# Substitutions in a minibinder for a VOC family protein

The target is a VOC family protein from Actinomycetota, possibly a single domain of it.

Target sequence: MAVRRIMPYHESLDFEATRTFYTRVLGLEEASFGGGYIGFGSGQAQVVFAPPGVEPVLPDMGVDVDSREAVDAAHSEAVRAGHEVIYGPVDEPWGVRRFFVRDPHGVVISVLAHD

Starting binder sequence: SKKRVAAAILREAAREFRELAKAAETDKEKMAVAKEVAREHVELLKENGIDPSEKDERNLAFDVAVEIVREELGAKPRDVRILLSALEKALKAQ

Computed backbone of the complex, before any changes:
């Protein structure tokens, strides 16, 4: 399993303002994330913004892995070790496979792979 | 203004999606409906002077879509994500 990137998640009430700040002040490039989110990145660094109210629990961060099989392997290990799986694994209709897990510190992590 | 025109077209897209999605039994079927609705309404945006091949106009349309689709479909957050995904893909395909 290879991790492609780790992405802080935030909510944005104003995509135009978010887009302006992250591209002009920070010089990041717009990145497609799917599912109605927008992202900004440089190389493997990326931050992702969700519209309000589209997740019942917004993860604190995403861990983007290189395959659907890698998502399932991480899920199987989380279950074996007794970690709390909050959601999934599921294939989302917008083209990701993902599950949410709580780490030992209470951090909610979305483990996902894009198609 | 382009923003007002986009909002009207994207509101109709959200309302049409809501109606047509009533017959869909799965999220996969909803995504198929969303793709058709998105394709049709992106063509309407183009016919009304909003050119998605231009980055700033594509971003304007998508940012308007985020606001409008949430207003219309917000009771069903997965439907919001499904339609916005289809709209993003249709806008970028131009």
């Amino acid at each position: 399993m290879a991790v492609r990137r780790i992405m802080p998640y935030h909510e944005s009430l104003d995509f135009e303002a978010t887009r302006t700040f992250y591209t002009r002040v920070l010089g990041l490039e717009e990145a497609s994330f799917g599912g109605g989110y927008i992202g900004f990145g440089s190389g493997q660094a990326q931050v992702v913004f969700a519209p309000p109210g589209v997740e019942p629990v917004l993860p604190d961060m995403g861990v983007d892995v290189d395959s659907r099989e890698a998502v399932d392997a991480a899920h199987s290990e989380a279950v074996r070790a007794g970690h709390e799986v909050i959601y999934g694994p599921v294939d989302e209709p917008w083209g990701v496979r993902r599950f949410f897990v709580r780490d030992p510190h209470g951090v909610v992590i979305s483990v996902l792979a894009h198609d | 203004s382009k923003k007002r025109v986009a909002a009207a077209i994207l509101r109709e897209a959200a309302r049409e999606f809501r109606e047509l999605a009533k017959a869909a039994e799965t999220d996969k079927e909803k995504m198929a409906v969303a793709k058709e609705v998105a394709r049709e309404h992106v063509e309407l945006l183009k016919e009304n002077g909003i050119d998605p091949s231009e980055k700033d106009e594509r971003n304007l349309a998508f940012d308007v879509a985020v606001e409008i689709v949430r207003e219309e479909l917000g009771a069903k957050p997965r439907d919001v994500r499904i339609l916005l995904s289809a709209l993003e893909k249709a806008l970028k395909a131009q």

All structures and binding effects here are computed predictions, not measurements.

## Asn59 to Asp

The starting design is the first incumbent, the best design so far. On its helix 3, Asn59 hydrogen-bonds to target Arg19 and Glu30. Does the Asp mutant retain less predicted affinity?

Result: No, it retains about the same, and the incumbent stays. Asp59 forms a salt bridge with target Arg19 but sits near the negative Glu30, while binder Lys55 pairs with Glu30 but approaches Arg19. Attraction and repulsion may cancel.

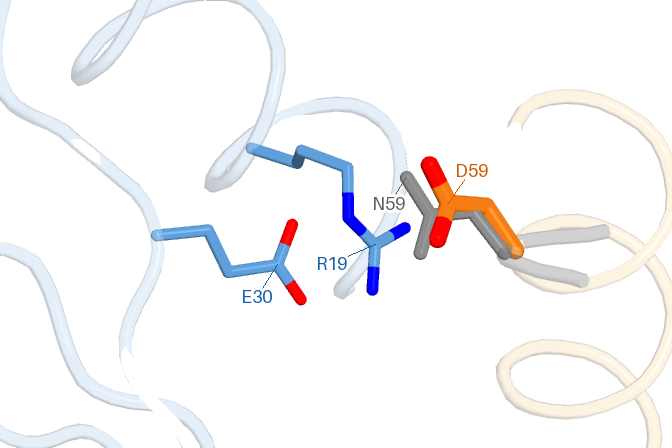
Asn59 to Asp, with the old side chain in gray, the new one in orange, and target Arg19 and Glu30 in blue. Here and below, any dashes link polar atoms that lie close in one sampled model; a bond that most other predictions lack is treated as absent in the text.

## Asp63 to Leu and Arg70 to Tyr

Binder Asp63 rests on target Phe15 and forms a salt bridge with Arg19. Binder Arg70 hydrogen-bonds to the backbone of target Pro52. What is the predicted effect on binding of Leu63 with Tyr70?

Result: Decline. The mutant cannot be placed reliably on the target and is dropped. Losing polar anchors is a plausible cause, though neither substitution can be singled out.

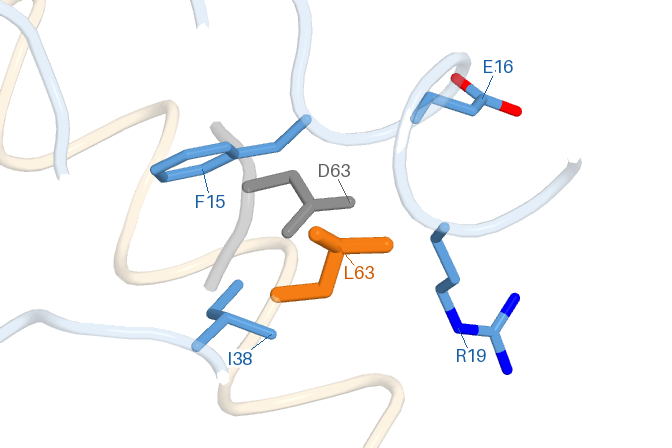
Asp63 to Leu, with target Phe15, Glu16, Arg19 and Ile38.

## Val80 to Ile

Val80, on binder helix 4, only grazes target Val54. Could Ile give a tighter modelled hold?

Result: No, the predicted hold stays similar. The extra carbon lets Ile80 settle against Val54, apparently to little benefit, so Val80 stays.

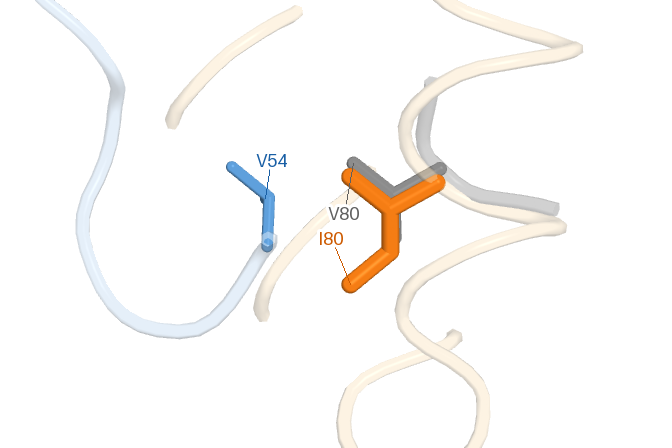
Val80 to Ile, with target Val54.

## Asp27 to Asn

Asp27, on binder helix 2, lies against target Pro93. Is the Asn mutant an improvement over the incumbent?

Result: No, predicted binding is on par. The similarly shaped Asn keeps the contact, suggesting that charge matters little here. Asp27 remains.

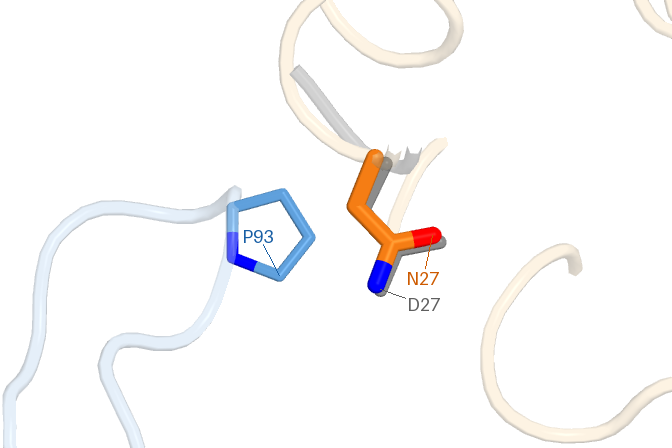
Asp27 to Asn, with target Pro93.

## Lys3 to His and Lys92 to Glu

Binder Lys3, on helix 1, has no lasting contact with the target, while Lys92, on helix 4, hydrogen-bonds to target Ser32. Do His3 and Glu92 affect binding?

Result: They don't appear to in the prediction, and neither is kept. His3 is also disengaged, and Glu92 only brushes Ser32, so that hydrogen bond seems dispensable.

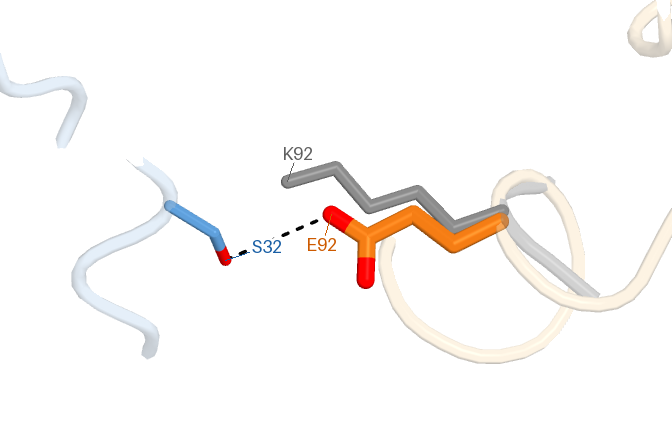
Lys92 to Glu, with target Ser32.

## Phe62 to Trp and Val66 to Glu

Both binder residues lean on target Phe15 from helix 3. Phe62 also meets target Gly36 and Ile38, and Val66 meets target Pro51. Does the mutant with Trp62 and Glu66 retain less predicted affinity?

Result: Yes, far less, and it is discarded. No dependable binding arrangement emerges. A larger ring could crowd this nonpolar patch, and burying a carboxylate could be costly, but the effects cannot be separated.

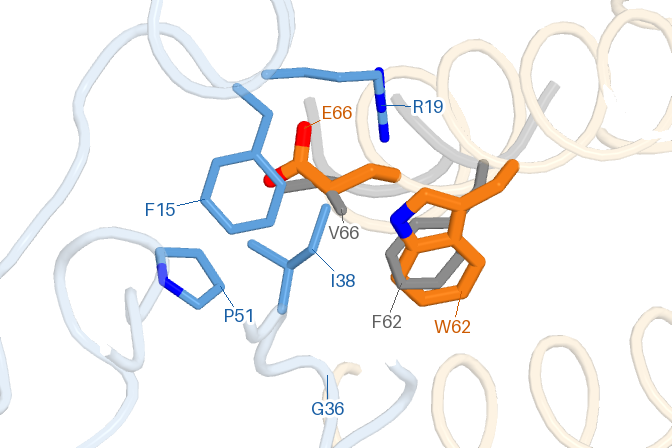
Phe62 to Trp and Val66 to Glu, with target Phe15, Gly36, Ile38 and Pro51.

## Leu84 to Met and Lys92 to Arg

On binder helix 4, Leu84 touches target Gly36, and Lys92 hydrogen-bonds to target Ser32. What verdict describes the predicted binding consequence of Met84 with Arg92?

Result: Improvement. This mutant becomes the incumbent. Met84 covers target Gly35 as well as Gly36, and Arg92 rests against Ser32 without the hydrogen bond. Flexible methionine may follow the glycine loop more closely, but the gain belongs to the pair.

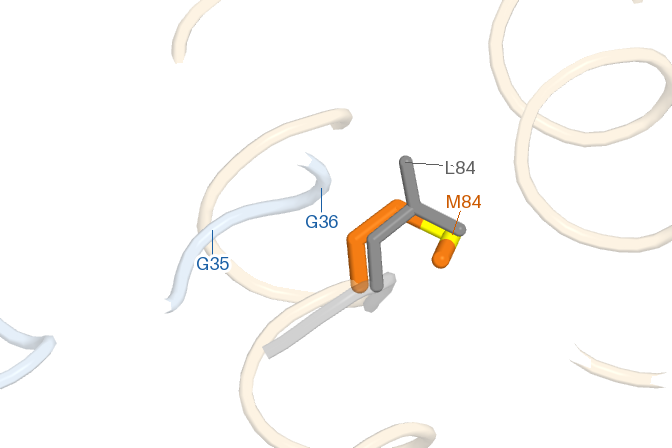
Leu84 to Met, with target Gly35 and Gly36.

## Arg70 to Met

Binder Arg70 now lies along target Pro51, Pro52 and Val54, hydrogen-bonding to the Pro52 backbone. Could Met tighten the modelled hold?

Result: No, a looser hold is predicted, so Arg70 stays. Met keeps Pro51 and Val54 but loses Pro52. Binder Phe62 also leaves target Ile38, and binder Ser85 loses its bond to target Gly35. Arginine's reach and polar tip may help seat the wider interface.

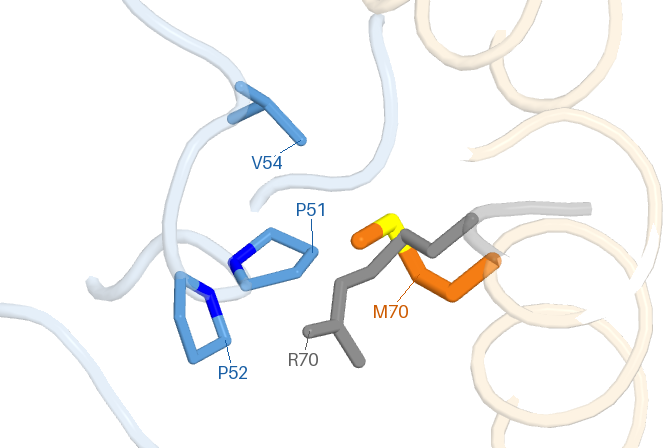
Arg70 to Met, with target Pro51, Pro52 and Val54.

## Arg81 to Gln

Arg81, on binder helix 4, sits among target Gly35, Tyr37, Val54 and Trp94. It hydrogen-bonds to the Gly35 backbone and forms a salt bridge with target Glu55, but lies near target Arg98. Does Gln improve on the incumbent?

Result: Yes, predicted binding improves greatly, and Gln81 is carried forward. It keeps the backbone bond and the packing, except against Tyr37, and hydrogen-bonds to Glu55. Glutamine probably preserves the useful polar contacts while escaping repulsion from Arg98.

Elsewhere, binder Ser85 gains contact with Trp94 and binder Asn59 bonds to target Arg19, although binder Arg78 now sits near Arg98.

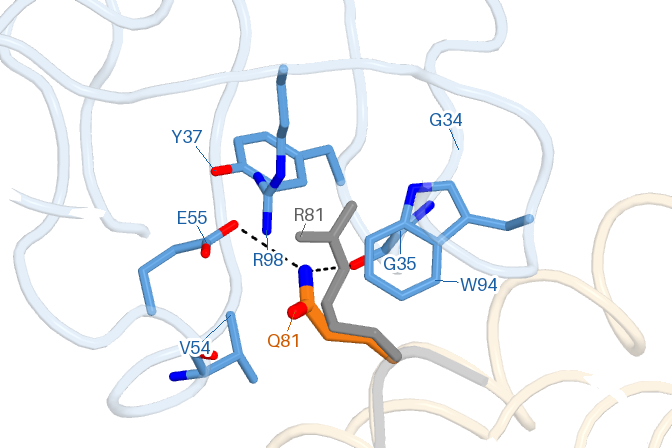
Arg81 to Gln, with target Gly35, Tyr37, Val54, Glu55, Trp94 and Arg98.

## Lys3 to Asn and Arg78 to Thr

Binder Lys3 skims target Glu16. Binder Arg78 hydrogen-bonds to target Tyr87 and forms a salt bridge with target Glu92. Do Asn3 and Thr78 change binding?

Result: They don't appear to in the prediction, so the incumbent stands. Asn3 finds no regular partner, and Thr78 merely grazes target Trp94. Relief from the repulsion of target Arg98 may offset the lost bonds.

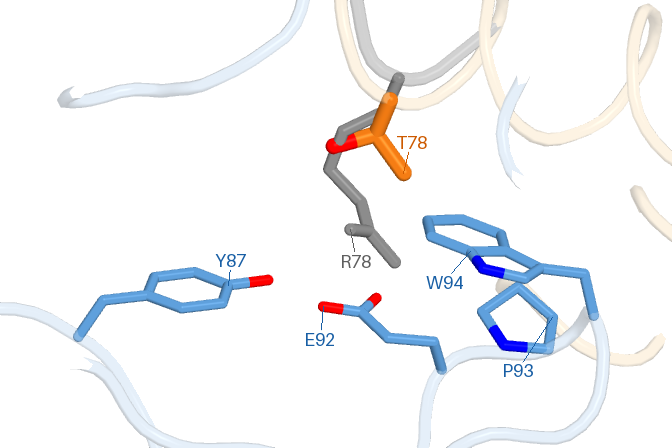
Arg78 to Thr, with target Tyr87, Glu92, Pro93 and Trp94.

## Phe62 to Met

The ring of binder Phe62 nestles against target Phe15, Gly36 and Ile38. Does the Met mutant retain less computed affinity?

Result: No, about the same, and Phe62 stays. Met62 gives up that packing and just brushes target Arg19, while binder Asp63 gains contact with target Glu16. The contacts do not explain why this costs so little.

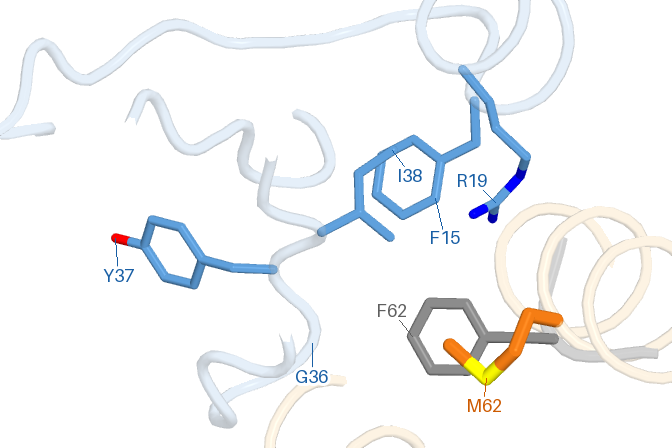
Phe62 to Met, with target Phe15, Arg19, Gly36 and Ile38.

## Val66 to Ala

Binder Val66 touches target Phe15 and Pro51. What does Ala do to predicted binding?

Result: Improvement. Ala66 joins the incumbent, touching only Phe15. Target Glu16 gains a salt bridge with binder Lys3 and packing from binder Asp63, while binder Arg70 and Arg92 release target Pro51 and Ser32, respectively. A smaller side chain may let helix 3 settle more comfortably around Phe15.

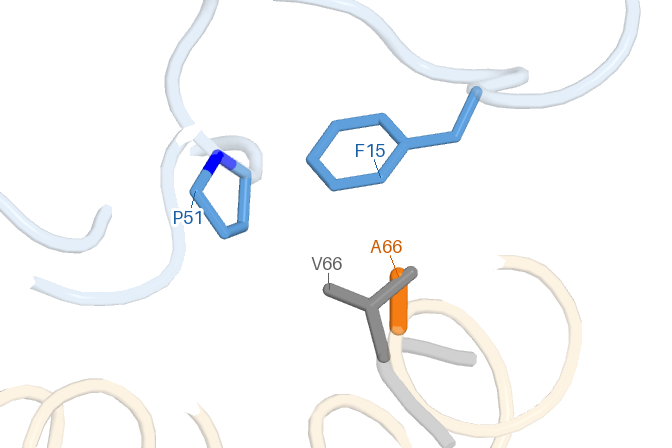
Val66 to Ala, with target Phe15 and Pro51.

## Met31 to Lys and Glu88 to Met

Met31, on binder helix 2, covers target Pro93 and Trp94. Glu88, on helix 4, hydrogen-bonds to target Ser32. Could Lys31 and Met88 give a tighter modelled hold?

Result: No, the predicted hold is far looser, with no trustworthy placement on the target. The mutant is dropped. It puts a charge at a nonpolar contact and removes a hydrogen-bonding group, and either could be responsible.

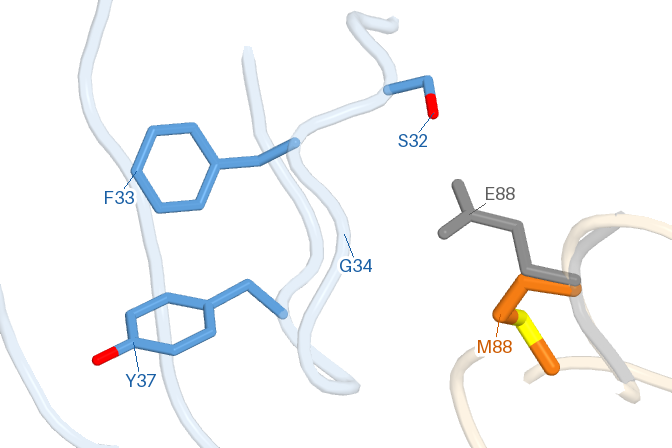
Glu88 to Met, with the mutant overlaid on the earlier design's pose beside target Ser32, Phe33, Gly34 and Tyr37.

## Asp63 to Asn and Pro77 to Thr

Binder Asp63 touches target Phe15 and Glu16 and pairs with Arg19. Pro77, on binder helix 4, rests on target Val54. Do Asn63 and Thr77 improve on the incumbent?

Result: No, predicted binding takes a step backward, and neither is kept. Both keep their packing and binder Phe62 gains target Gly36, but the Arg19 salt bridge becomes a hydrogen bond, and binder Lys3 loses its bridge to Glu16. Weaker charge pairing may be the cause, though Thr77 could contribute.

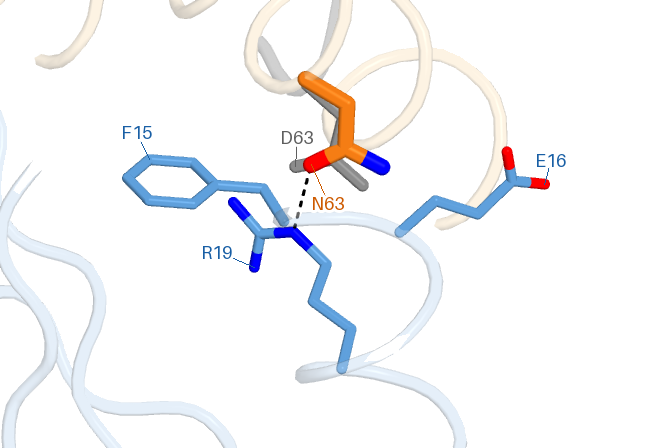
Asp63 to Asn, with target Phe15, Glu16 and Arg19.

## Gln81 to Tyr

Binder Gln81 hydrogen-bonds to the target's Glu55 and Gly35 backbone while touching Val54 and Trp94. Does Tyr affect binding?

Result: It seems to: predicted binding weakens sharply, so Gln81 stays. Tyrosine lies against target Tyr37, Val54 and Trp94 and hydrogen-bonds to Tyr37, but loses glutamine's bonds. Binder Met84 also leaves target Gly36. Aromatic bulk is apparently a poor replacement for a well-placed amide.

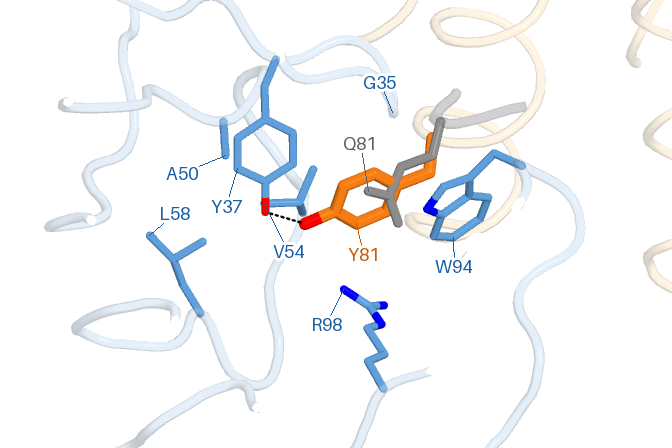
Gln81 to Tyr, with target Gly35, Tyr37, Val54 and Trp94.

## Ser85 to Val

Binder Ser85 hydrogen-bonds to the backbone of target Gly35 and touches Trp94. Does the Val mutant retain less predicted affinity?

Result: Yes, it retains less, and Ser85 remains. Valine touches both residues but has no hydroxyl to offer. Binder Ile82, Met84 and Glu88 also lose contacts with target Trp94, Gly36 and Ser32, respectively, suggesting that the branched side chain unsettles helix 4's fit.

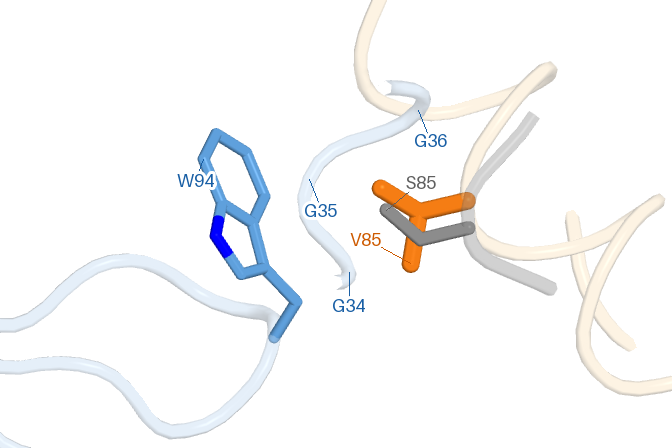
Ser85 to Val, with target Gly34, Gly35, Gly36 and Trp94.

## Met84 to Leu

Binder Met84 now rests on target Gly36. What is the predicted binding consequence of restoring Leu?

Result: None. Met84 stays. Leucine also touches Gly36, as binder Phe62 now does, while binder Asp63 leaves target Glu16. Either side chain seems adequate here, which cautions against crediting methionine alone for the earlier paired gain.

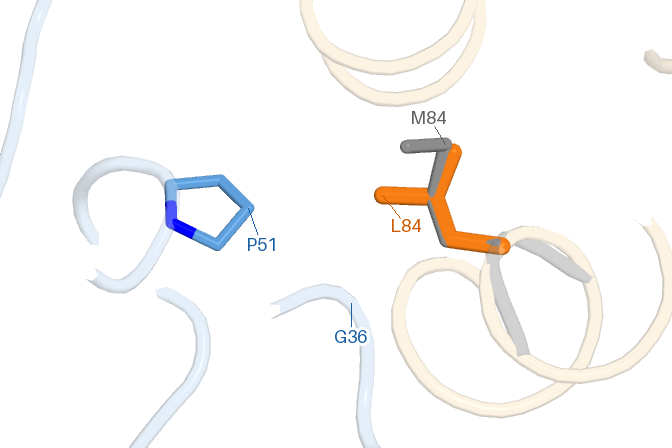
Met84 to Leu, with target Gly36 and Pro51.

## Phe62 to Pro

In the incumbent, Phe62 lies against target Phe15 and Ile38. Could Pro give a tighter modelled hold?

Result: No, a much looser hold is predicted, and Phe62 stays. Proline only skims target Arg19. Binder Arg92 gains a salt bridge with target Glu30, but binder Asn59 loses its bond there, and binder Ser85 leaves target Trp94. Since Met was tolerated earlier without the ring's packing, proline probably does extra harm by distorting helix 3.

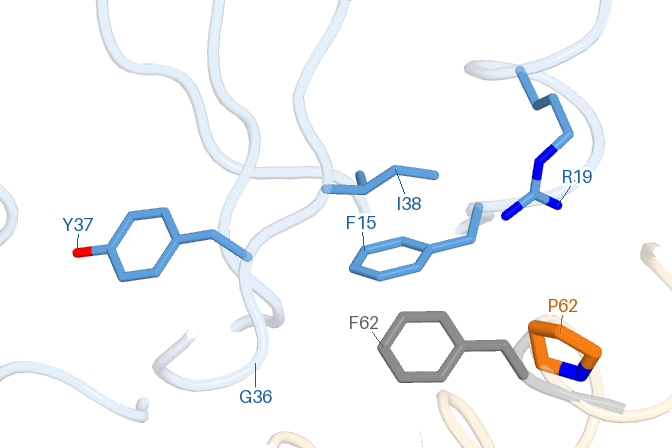
Phe62 to Pro, with target Phe15, Arg19, Gly36 and Ile38.

## Lys55 to Leu and Phe62 to Leu

On binder helix 3, Lys55 just reaches target Glu30, and Phe62 meets target Phe15 and Ile38. Is the double Leu mutant an improvement?

Result: No, it is a predicted step backward and is set aside. Leu55 makes no lasting contact, and Leu62 only grazes target Arg19 and Glu30. Binder Arg92 again replaces Asn59 as Glu30's partner. Branched leucine may fit less well than Phe or Met, but position 55 could also matter.

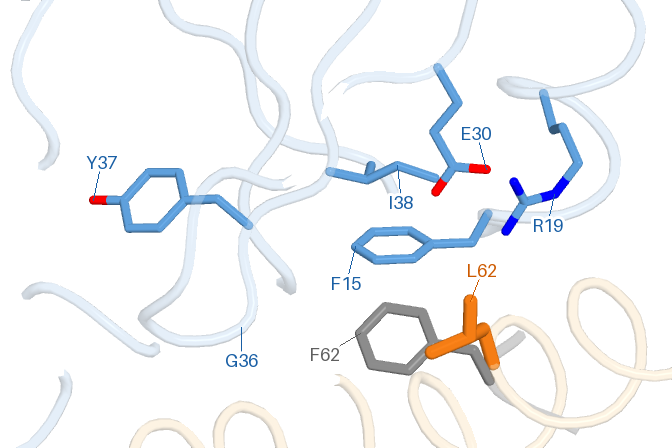
Phe62 to Leu, with target Phe15, Arg19, Glu30 and Ile38.

## The final design

The best design overall carries Val66 to Ala, Arg81 to Gln, Leu84 to Met and Lys92 to Arg. It is predicted to bind far better than the starting design, with a confidently modelled interface.

Final sequence: SKKRVAAAILREAAREFRELAKAAETDKEKMAVAKEVAREHVELLKENGIDPSEKDERNLAFDVAAEIVREELGAKPRDVQILMSALEKALRAQ

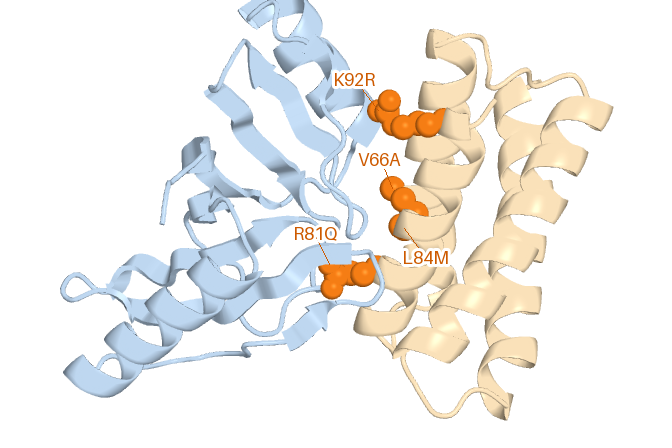
The final complex, with the target in pale blue, the binder in pale orange and the substituted side chains as orange spheres.

## What this target wants from a binder

On binder helix 4, the predictions favor neutral polar side chains that hydrogen-bond to the backbone of target Gly35: Gln at 81 and Ser at 85. Either Met or Leu suits position 84.

On helix 3, they favor a small Ala66 against target Phe15, and Arg70 reaching target Pro52. Phe suits position 62, though Met matches it when Val66 is present. Paired substitutions suggest, less firmly, keeping Asp63 opposite target Arg19, Met31 on target Pro93 and Trp94, and Glu88 beside target Ser32. Binder positions 3, 27, 59, 78, 80 and 92 tolerate the substitutions tried.

The predictions argue against positive charge or aromatic bulk at binder position 81, Val at 85, Met at 70, Pro at 62, and Trp62 combined with Glu66.